# Substitutions in a nanobody directed at a single-stranded DNA-binding protein

An arginine on a sheet rich in aromatic side chains marks the site considered here. It belongs to the single-stranded DNA-binding protein of Adonisia turfae, and the binder is a nanobody (VHH).

Target sequence: MIFNRQQGETIMANNNTVILTGNLGQAPDVFKDKNGKPFVRLSLATTDSYKPEGSDEWQDQDTVWHTCFAYREAARYAKSFKKGERVKILGKIAYQQTETLLEGEKRFFNNATITVRTIKDARLRKKLDTAEAE

Starting nanobody: QVQLVESGGGLVQPRGSLRLSCAASGFTVFTANMSWYRQAPGKEREMVSTIFPFSGDTNYSDSVKGRFTISRDNAKNTVYLHMNSLKPEDTAVYYCNAFSPPLSPWGQGTQVTVSS

In silico complex, binder last:
């Protein structure tokens, strides 16, 4: 849900927005929903780096793997990418809580997925910025 | 060690039925996107059916919709493909795949042959 206020407060149009830059772990997978419309599943790997205090060297953090889904227009763009390509995704994160029995015991899961709003080739950022300026 | 083992393939007459099994080890099928793919001679590998993690929502290719059913047994850590109303066009090697990045393992495949 998008919550907007025009007076006295910072306007927050989209509270669950994420921006991720990383590499596709495999070729995008295409599925059809119950209405026959295509959607795309992406495996996105992101790796941040930081410079520890007192160190001259950057250190990589563990790679984070994201499951992303693209629908409608975003699906059309997403399926054109290939394994290993570097992309920038603007999307919305959502959590799904589930409960099931595993090994005879009740287990709870809080699973995150990202719905893609836009996906762009991050290797060509300089060309993209030039095109936008025109 | 992550492994997928398919079984249940064989020779069947048209309009017959088969149940394929995919036993998983090294991860839990509940948390993975489990899929069946198939590859017929001279054709590219194609998605047949998928069961999504957690929710268990299912998805089917148009060519099998209404005839095939994917299901998941979390206690046995196994995924099934129930195939009904089989046609000669369903003849292929069927592969189990898990989508659980960074892992995307494949099974060895099981042959399904529908006699013409």
């Amino acid at each position: 849900m998008i919550f907007n206020r025009q007076q006295g407060e910072t306007i927050m149009a989209n509270n669950n927005t994420v921006i991720l830059t990383g590499n596709l772990g495999q070729a995008p997978d295409v599925f059809k929903d119950k209405n026959g419309k295509p959607f795309v599943r992406l495996s996105l790997a992101t790796t941040d780096s930081y410079k520890p205090e007192g160190s001259d060297e950057w250190q990589d953090q563990d790679t984070v793997w994201h499951t992303c889904f693209a629908y409608r227009e975003a699906a059309r763009y997403a399926k054109s990418f290939k394994k290993g390509e570097r992309v920038k995704i603007l999307g919305k994160i959502a959590y799904q809580q589930t409960e099931t029995l595993l090994e005879g015991e009740k287990r709870f899961f809080n699973n995150a997925t990202i719905t893609v709003r836009t996906i762009k080739d991050a290797r060509l950022r300089k060309k993209l910025d030039t095109a936008e300026a025109e | 060690q992550v492994q997928l083992v398919e079984s249940g393939g064989g020779l069947v007459q048209p309009r017959g039925s088969l149940r394929l099994s995919c036993a998983a080890s090294g991860f839990t099928v509940f948390t993975a996107n489990m899929s069946w793919y198939r590859q017929a001679p001279g054709k590219e590998r194609e998605m047949v059916s998928t069961i999504f993690p957690f929710s268990g929502d299912t998805n089917y290719s148009d060519s099998v919709k209404g005839r095939f059913t994917i299901s998941r047994d979390n206690a046995k850590n196994t995924v099934y493909l129930h195939m009904n109303s089989l046609k000669p066009e369903d003849t292929a090697v069927y592969y189990c795949n898990a989508f659980s990045p960074p892992l995307s393992p494949w099974g060895q495949g099981t042959q399904v042959t529908v006699s013409s």

Numbering is sequential along each chain and follows no antibody scheme. All structures and binding effects are computed estimates that await experimental confirmation.

In the starting model, the arginine, target R41, meets binder N33 of CDR1 and F99 of CDR3. CDR2 covers target F31, F39 and F69, binder F30 and F54 lie against target F109, and the CDR3 prolines rest on target W65. Each round alters the parent sequence, meaning the best design up to that point.

## Round 1: F30L+F52W+F99L

The substitutions replace binder F30, which touches target T100 and F109; binder F52, on target F31, F39 and F69; and binder F99, on target Q26, R41 and S43. The prediction for F30L+F52W+F99L: a far worse binder. No reliable complex emerges. Smaller side chains at 30 and 99 may give up packing, and a larger one at 52 may crowd it, but the effects cannot be separated.

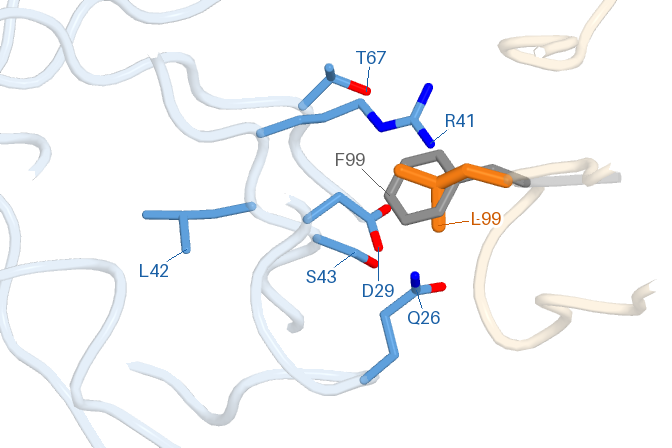
Binder F99L, with the old side chain gray, the new one orange, and target residues including Q26, R41 and S43 blue. These views use one predicted model apiece and draw its polar contacts as dashes; the description keeps to bonds found in a majority of the models.

## Round 2: P101Y

Binder P101 in CDR3 rests against target S43 and W65. The binder with P101Y is predicted to be a stronger hit than the parent sequence, and replaces it. The tyrosine makes no lasting contact, but binder F30 reaches target T98, and binder S35 and Y37 form hydrogen bonds to target R41 and D29, respectively. The benefit may be indirect, with the loop settling differently once the rigid proline is gone.

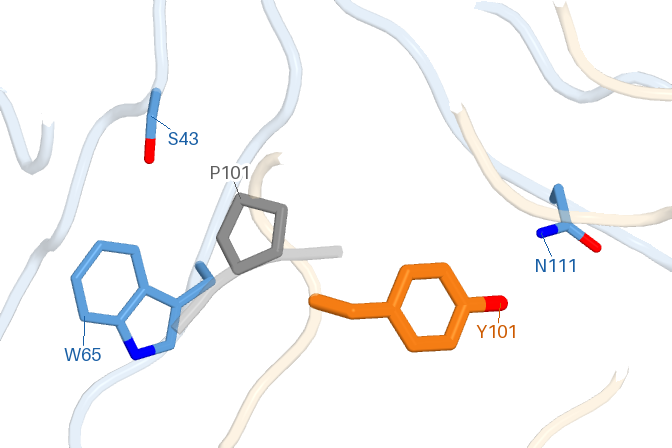
Binder P101Y with target S43, W65 and N111.

## Round 3: F30L+N33W+F99W

Binder F30 now touches target T98, T100 and F109, binder N33 hydrogen-bonds to target R41, and binder F99 lies over target Q26, R41 and S43. With F30L+N33W+F99W in place, predicted binding falls steeply. The nanobody cannot be placed with confidence, so no contacts are available to show which substitution is responsible.

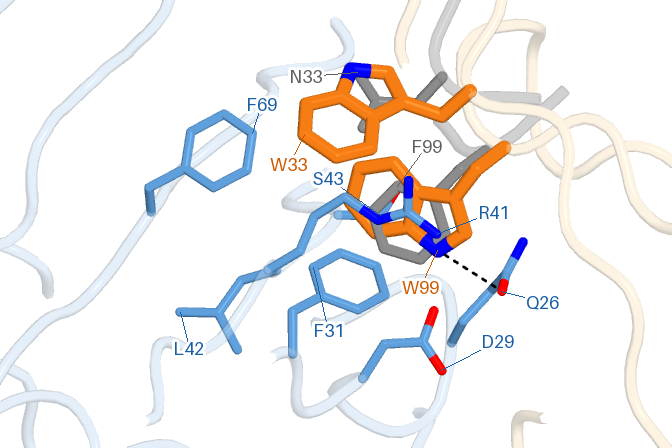
Binder F99W and N33W with target residues including Q26, F31, R41 and F69.

## Round 4: F30L+D57H+F99W

Binder F30, beside target F109, and binder F99, over target R41, change together with D57, a CDR2 residue without a stable partner. F30L+D57H+F99W is computed to be a much worse binder. The complex is again uncertain, leaving the cause unresolved.

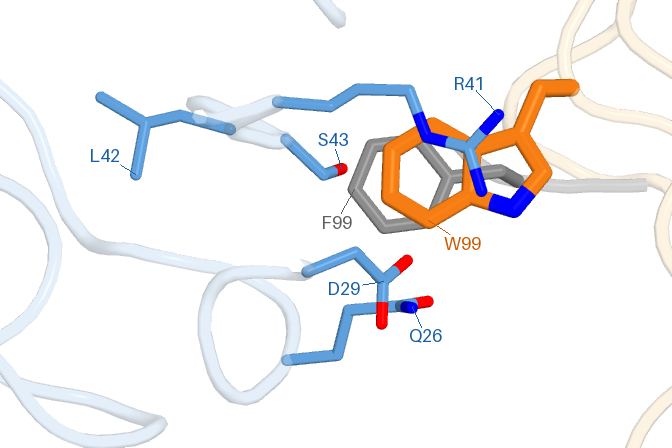
Binder F99W with target Q26, D29, R41, L42 and S43.

## Round 5: F99W

Only binder F99, which touches target Q26, R41 and S43, is enlarged. The binder with F99W is a weaker predicted hit than the parent sequence. The indole retains those neighbours and extends to target D29 and L42. These contacts do not explain the loss, and they show that wider contact need not mean a better fit.

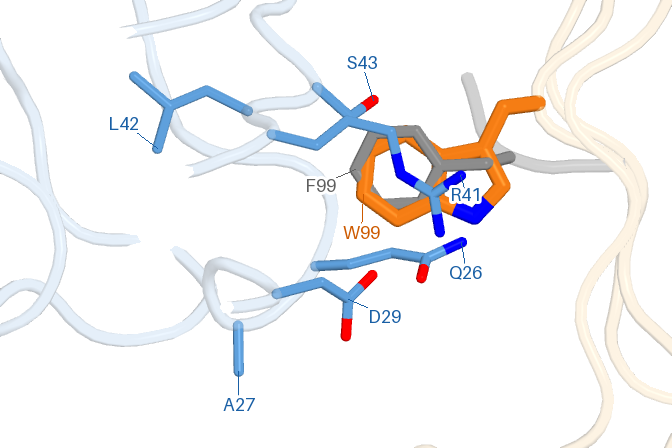
Binder F99W with target residues including Q26, A27, D29 and R41.

## Round 6: N33W

Binder N33 lies against target R41 and forms a hydrogen bond with it. With N33W in place, modelled binding drops sharply. No dependable arrangement is found. In this background, the bulky ring may remove a polar interaction without finding room to pack.

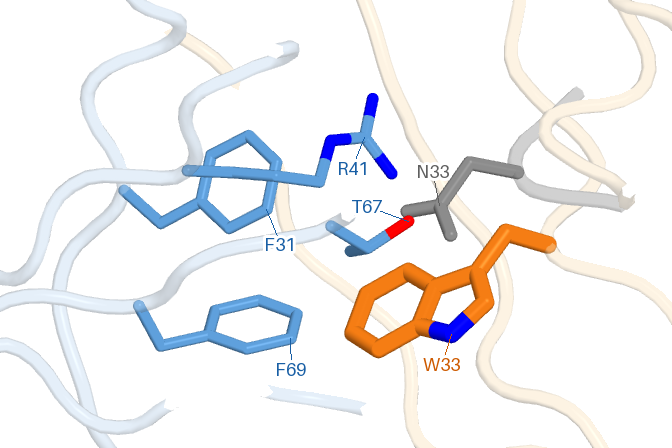
Binder N33W with target F31, R41, T67 and F69.

## Round 7: D57H

Histidine replaces binder D57, which has no persistent contact with the target. The estimate for D57H: a far worse binder. The model yields no trustworthy complex. A negative charge is lost, but the parent's contacts offer no explanation for so large an effect.

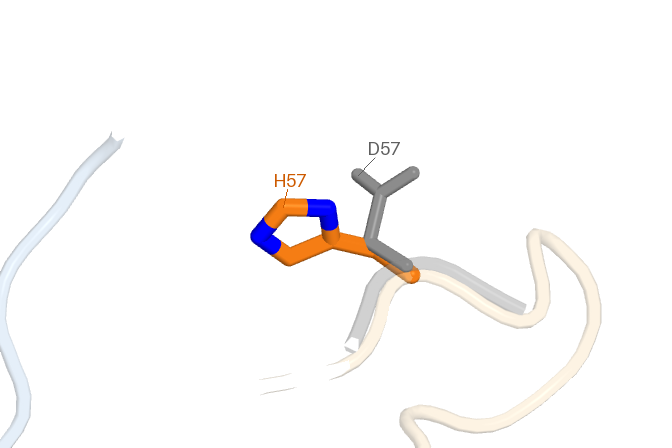
Binder D57H, with no target residue near enough to be drawn.

## Round 8: F30L+F99W+Y101P

Binder Y101, which lacks a steady partner, reverts to proline, alongside substitutions at binder F30 (on target T98, T100 and F109) and binder F99 (on target Q26, R41 and S43). The binder with F30L+F99W+Y101P is expected to be a much weaker hit than the parent sequence. Its placement is uncertain. The result agrees with rounds 2 and 5, which separately disfavor proline at 101 and tryptophan at 99.

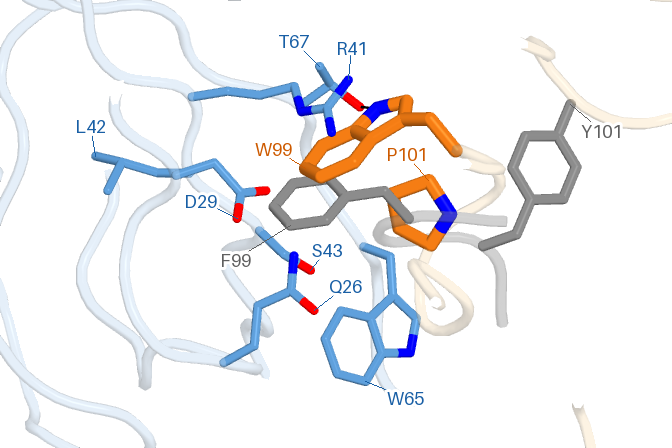
Binder F99W and Y101P with target residues including R41, S43 and W65.

## Round 9: N33W+D57H+F99W

In the parent sequence, binder N33 bonds to target R41, binder D57 is unengaged, and binder F99 covers target Q26, R41 and S43. With N33W+D57H+F99W in place, predicted binding rises, and all three substitutions are carried forward.

The nanobody shifts on the target. Binder W33 settles among target F31, F39, R41 and F69. Binder W99 hydrogen-bonds to target Q26 and also lies against R41, L42, S43 and T67. Binder H57 bonds to the backbone of target K32 and D33 and touches K34. Elsewhere, binder Y101 and S104 gain hydrogen bonds to target T67 and Q26, respectively, while those from binder S35 and Y37 disappear. Binder K65 also comes near the like-charged target K32.

Each substitution is unfavorable alone, so the gain belongs to the combination. Plausibly, the shifted arrangement lets both indoles pack against the arginine, a good partner for aromatic rings, while the histidine steadies CDR2.

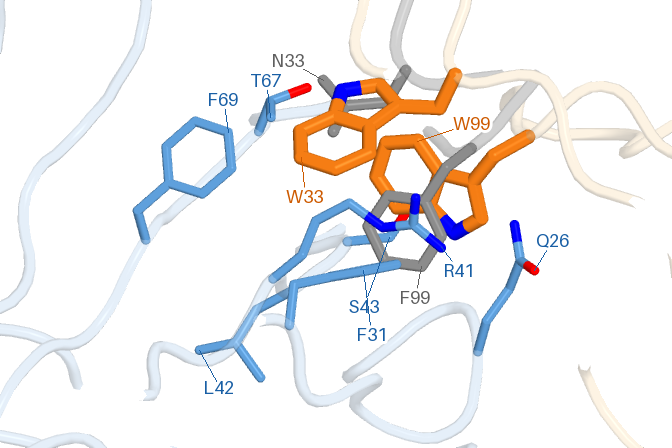
Binder F99W and N33W with target residues including F31, R41, T67 and F69.

## Round 10: N59D

Binder N59 in CDR2 touches target F31 and hydrogen-bonds to the backbone of target K32. N59D gives a far worse binder in the calculation. No reliable structure results. Aspartate is similar in size but is charged and cannot donate a hydrogen bond, which may suit this aromatic and backbone environment poorly.

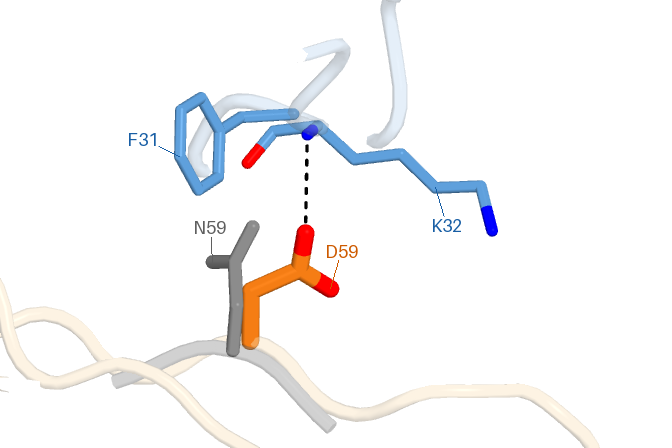
Binder N59D with target F31 and K32.

## Round 11: Y101G

Binder Y101 now rests on target W65 and bonds to target T67. The binder with Y101G is computed to be a stronger hit than the parent sequence, and becomes the new parent. The glycine backbone forms hydrogen bonds to target Q26 and S43. The backbone of binder L103 also bonds to target Q26, while binder W99 loses its bond there. Removing the side chain probably lets CDR3 bend and bring its main chain up to these polar residues.

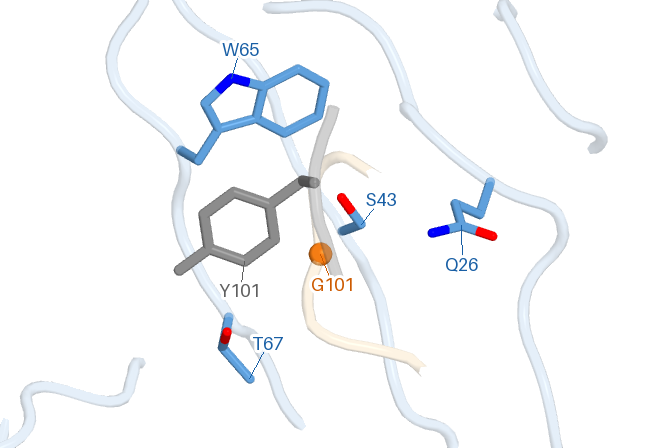
Binder Y101G with target Q26, S43, W65 and T67.

## Round 12: F30R+N59D+W99Y

Binder F30 touches target T98, T100 and F109; binder N59 meets target F31 and K32; and binder W99 spans target Q26, R41, L42, S43 and T67. With F30R+N59D+W99Y in place, expected binding falls greatly.

In a displaced complex, binder R30 has no stable partner, and binder Y99 only touches target R41 and bonds to target S43. Binder D59 keeps the bond to the target K32 backbone, so aspartate does not rule that bond out. Binder T31 and F54 leave target F109, and F54 also leaves target N111, although binder M47 gains target D29 and F31. Reduced packing probably contributes, but no single substitution can be blamed.

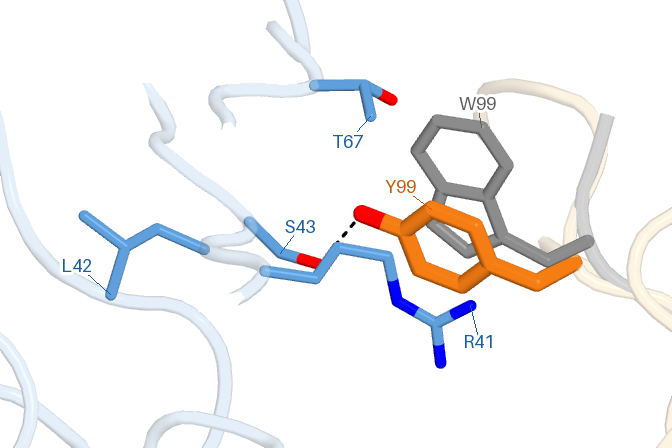
Binder W99Y with target R41, L42, S43 and T67, the old binder superimposed on the new pose.

## Round 13: F30L+N59Y+G101Y

The substitutions affect binder F30 beside target F109, binder N59 beside target F31 and K32, and binder G101, whose backbone bonds to target Q26 and S43. The prediction for F30L+N59Y+G101Y: a much worse binder. No convincing complex forms. Tyrosine at 101 reverses the gain of round 11, while the shares of the other substitutions are unknown.

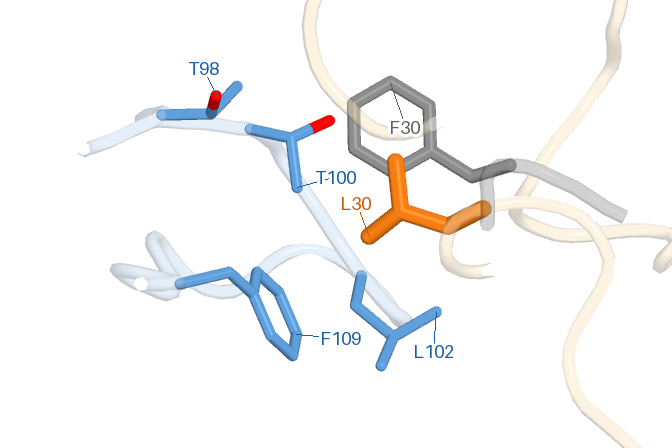
Binder F30L with target T98, T100, L102 and F109.

## Round 14: F54L

Binder F54 in CDR2 lies against target T98, F109 and N111. The binder with F54L is modelled as a far weaker hit than the parent sequence. Leucine holds no steady contact, binder F30 loses target T98, and binder L103 loses its bond to target Q26. Hydrophobicity alone appears insufficient here, and the reach and flat face of the ring probably matter.

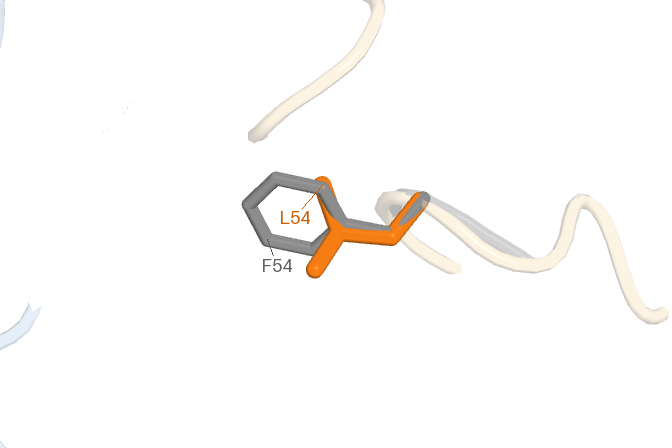
Binder F54L, the old binder superimposed on the new pose, with no target residue near enough to be drawn.

## Round 15: W99Q

Glutamine replaces the indole of binder W99, which covers target Q26, R41, L42, S43 and T67. With W99Q in place, computed binding falls sharply. The nanobody has no well-defined position, which suggests that a flexible polar side chain cannot supply the broad packing surface this arrangement relies on.

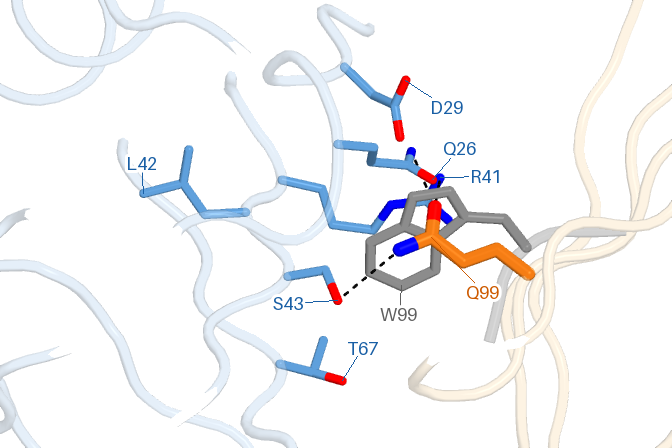
Binder W99Q with target residues including Q26, R41, S43 and T67.

## Round 16: G101S

Binder G101 engages target Q26 and S43 through its backbone. G101S is predicted to be a far worse binder. Serine only grazes target W65, and the backbone bonds from binder positions 101 and 103 are lost, although binder M47 gains contact with target F31. Like tyrosine, even this small side chain seems to prevent the close approach that glycine allows.

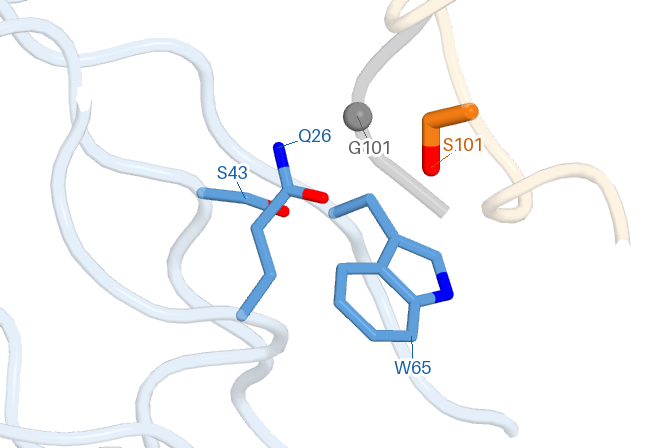
Binder G101S with target Q26, S43 and W65.

## The resulting design: N33W+D57H+F99W+P101G

The best design overall is that of round 11. It is predicted to bind far better than the starting nanobody, and its interface is modelled with confidence.

Final sequence: QVQLVESGGGLVQPRGSLRLSCAASGFTVFTAWMSWYRQAPGKEREMVSTIFPFSGHTNYSDSVKGRFTISRDNAKNTVYLHMNSLKPEDTAVYYCNAWSGPLSPWGQGTQVTVSS

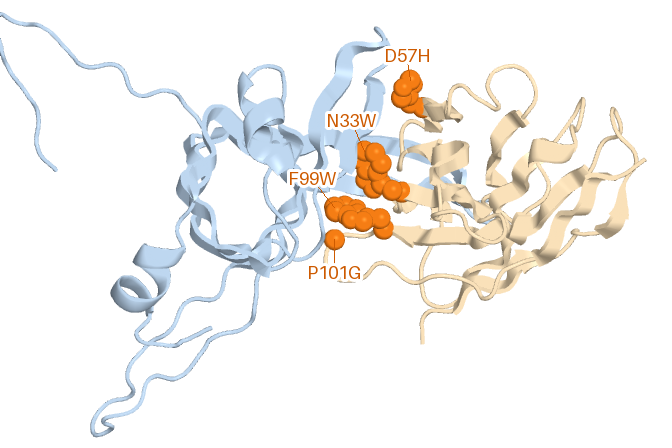
The whole final complex, with the target pale blue, the binder pale orange, and side chains that differ from the start as orange spheres.

## What the target asks of a binder

The predictions favor broad aromatic packing around target R41. Binder W33 joins the arginine to target F31, F39 and F69, while binder W99 extends across target Q26, L42, S43 and T67. These tryptophans are favored as a set with binder H57, which bonds to the target K32 backbone, and each of the three is detrimental when introduced alone.

Around target F109, the predictions favor phenylalanine at binder position 54. Binder F30 on that patch, and binder F52 on target F31 and F39, are also retained, though neither is tested in isolation. The polar contacts are best served by neutral asparagine at binder position 59, beside the target K32 backbone, and glycine at binder position 101, where the CDR3 main chain meets target Q26 and S43.

In this arrangement, the predictions argue against leucine at binder position 54, aspartate at 59, glutamine at 99, and even a side chain as small as serine at 101.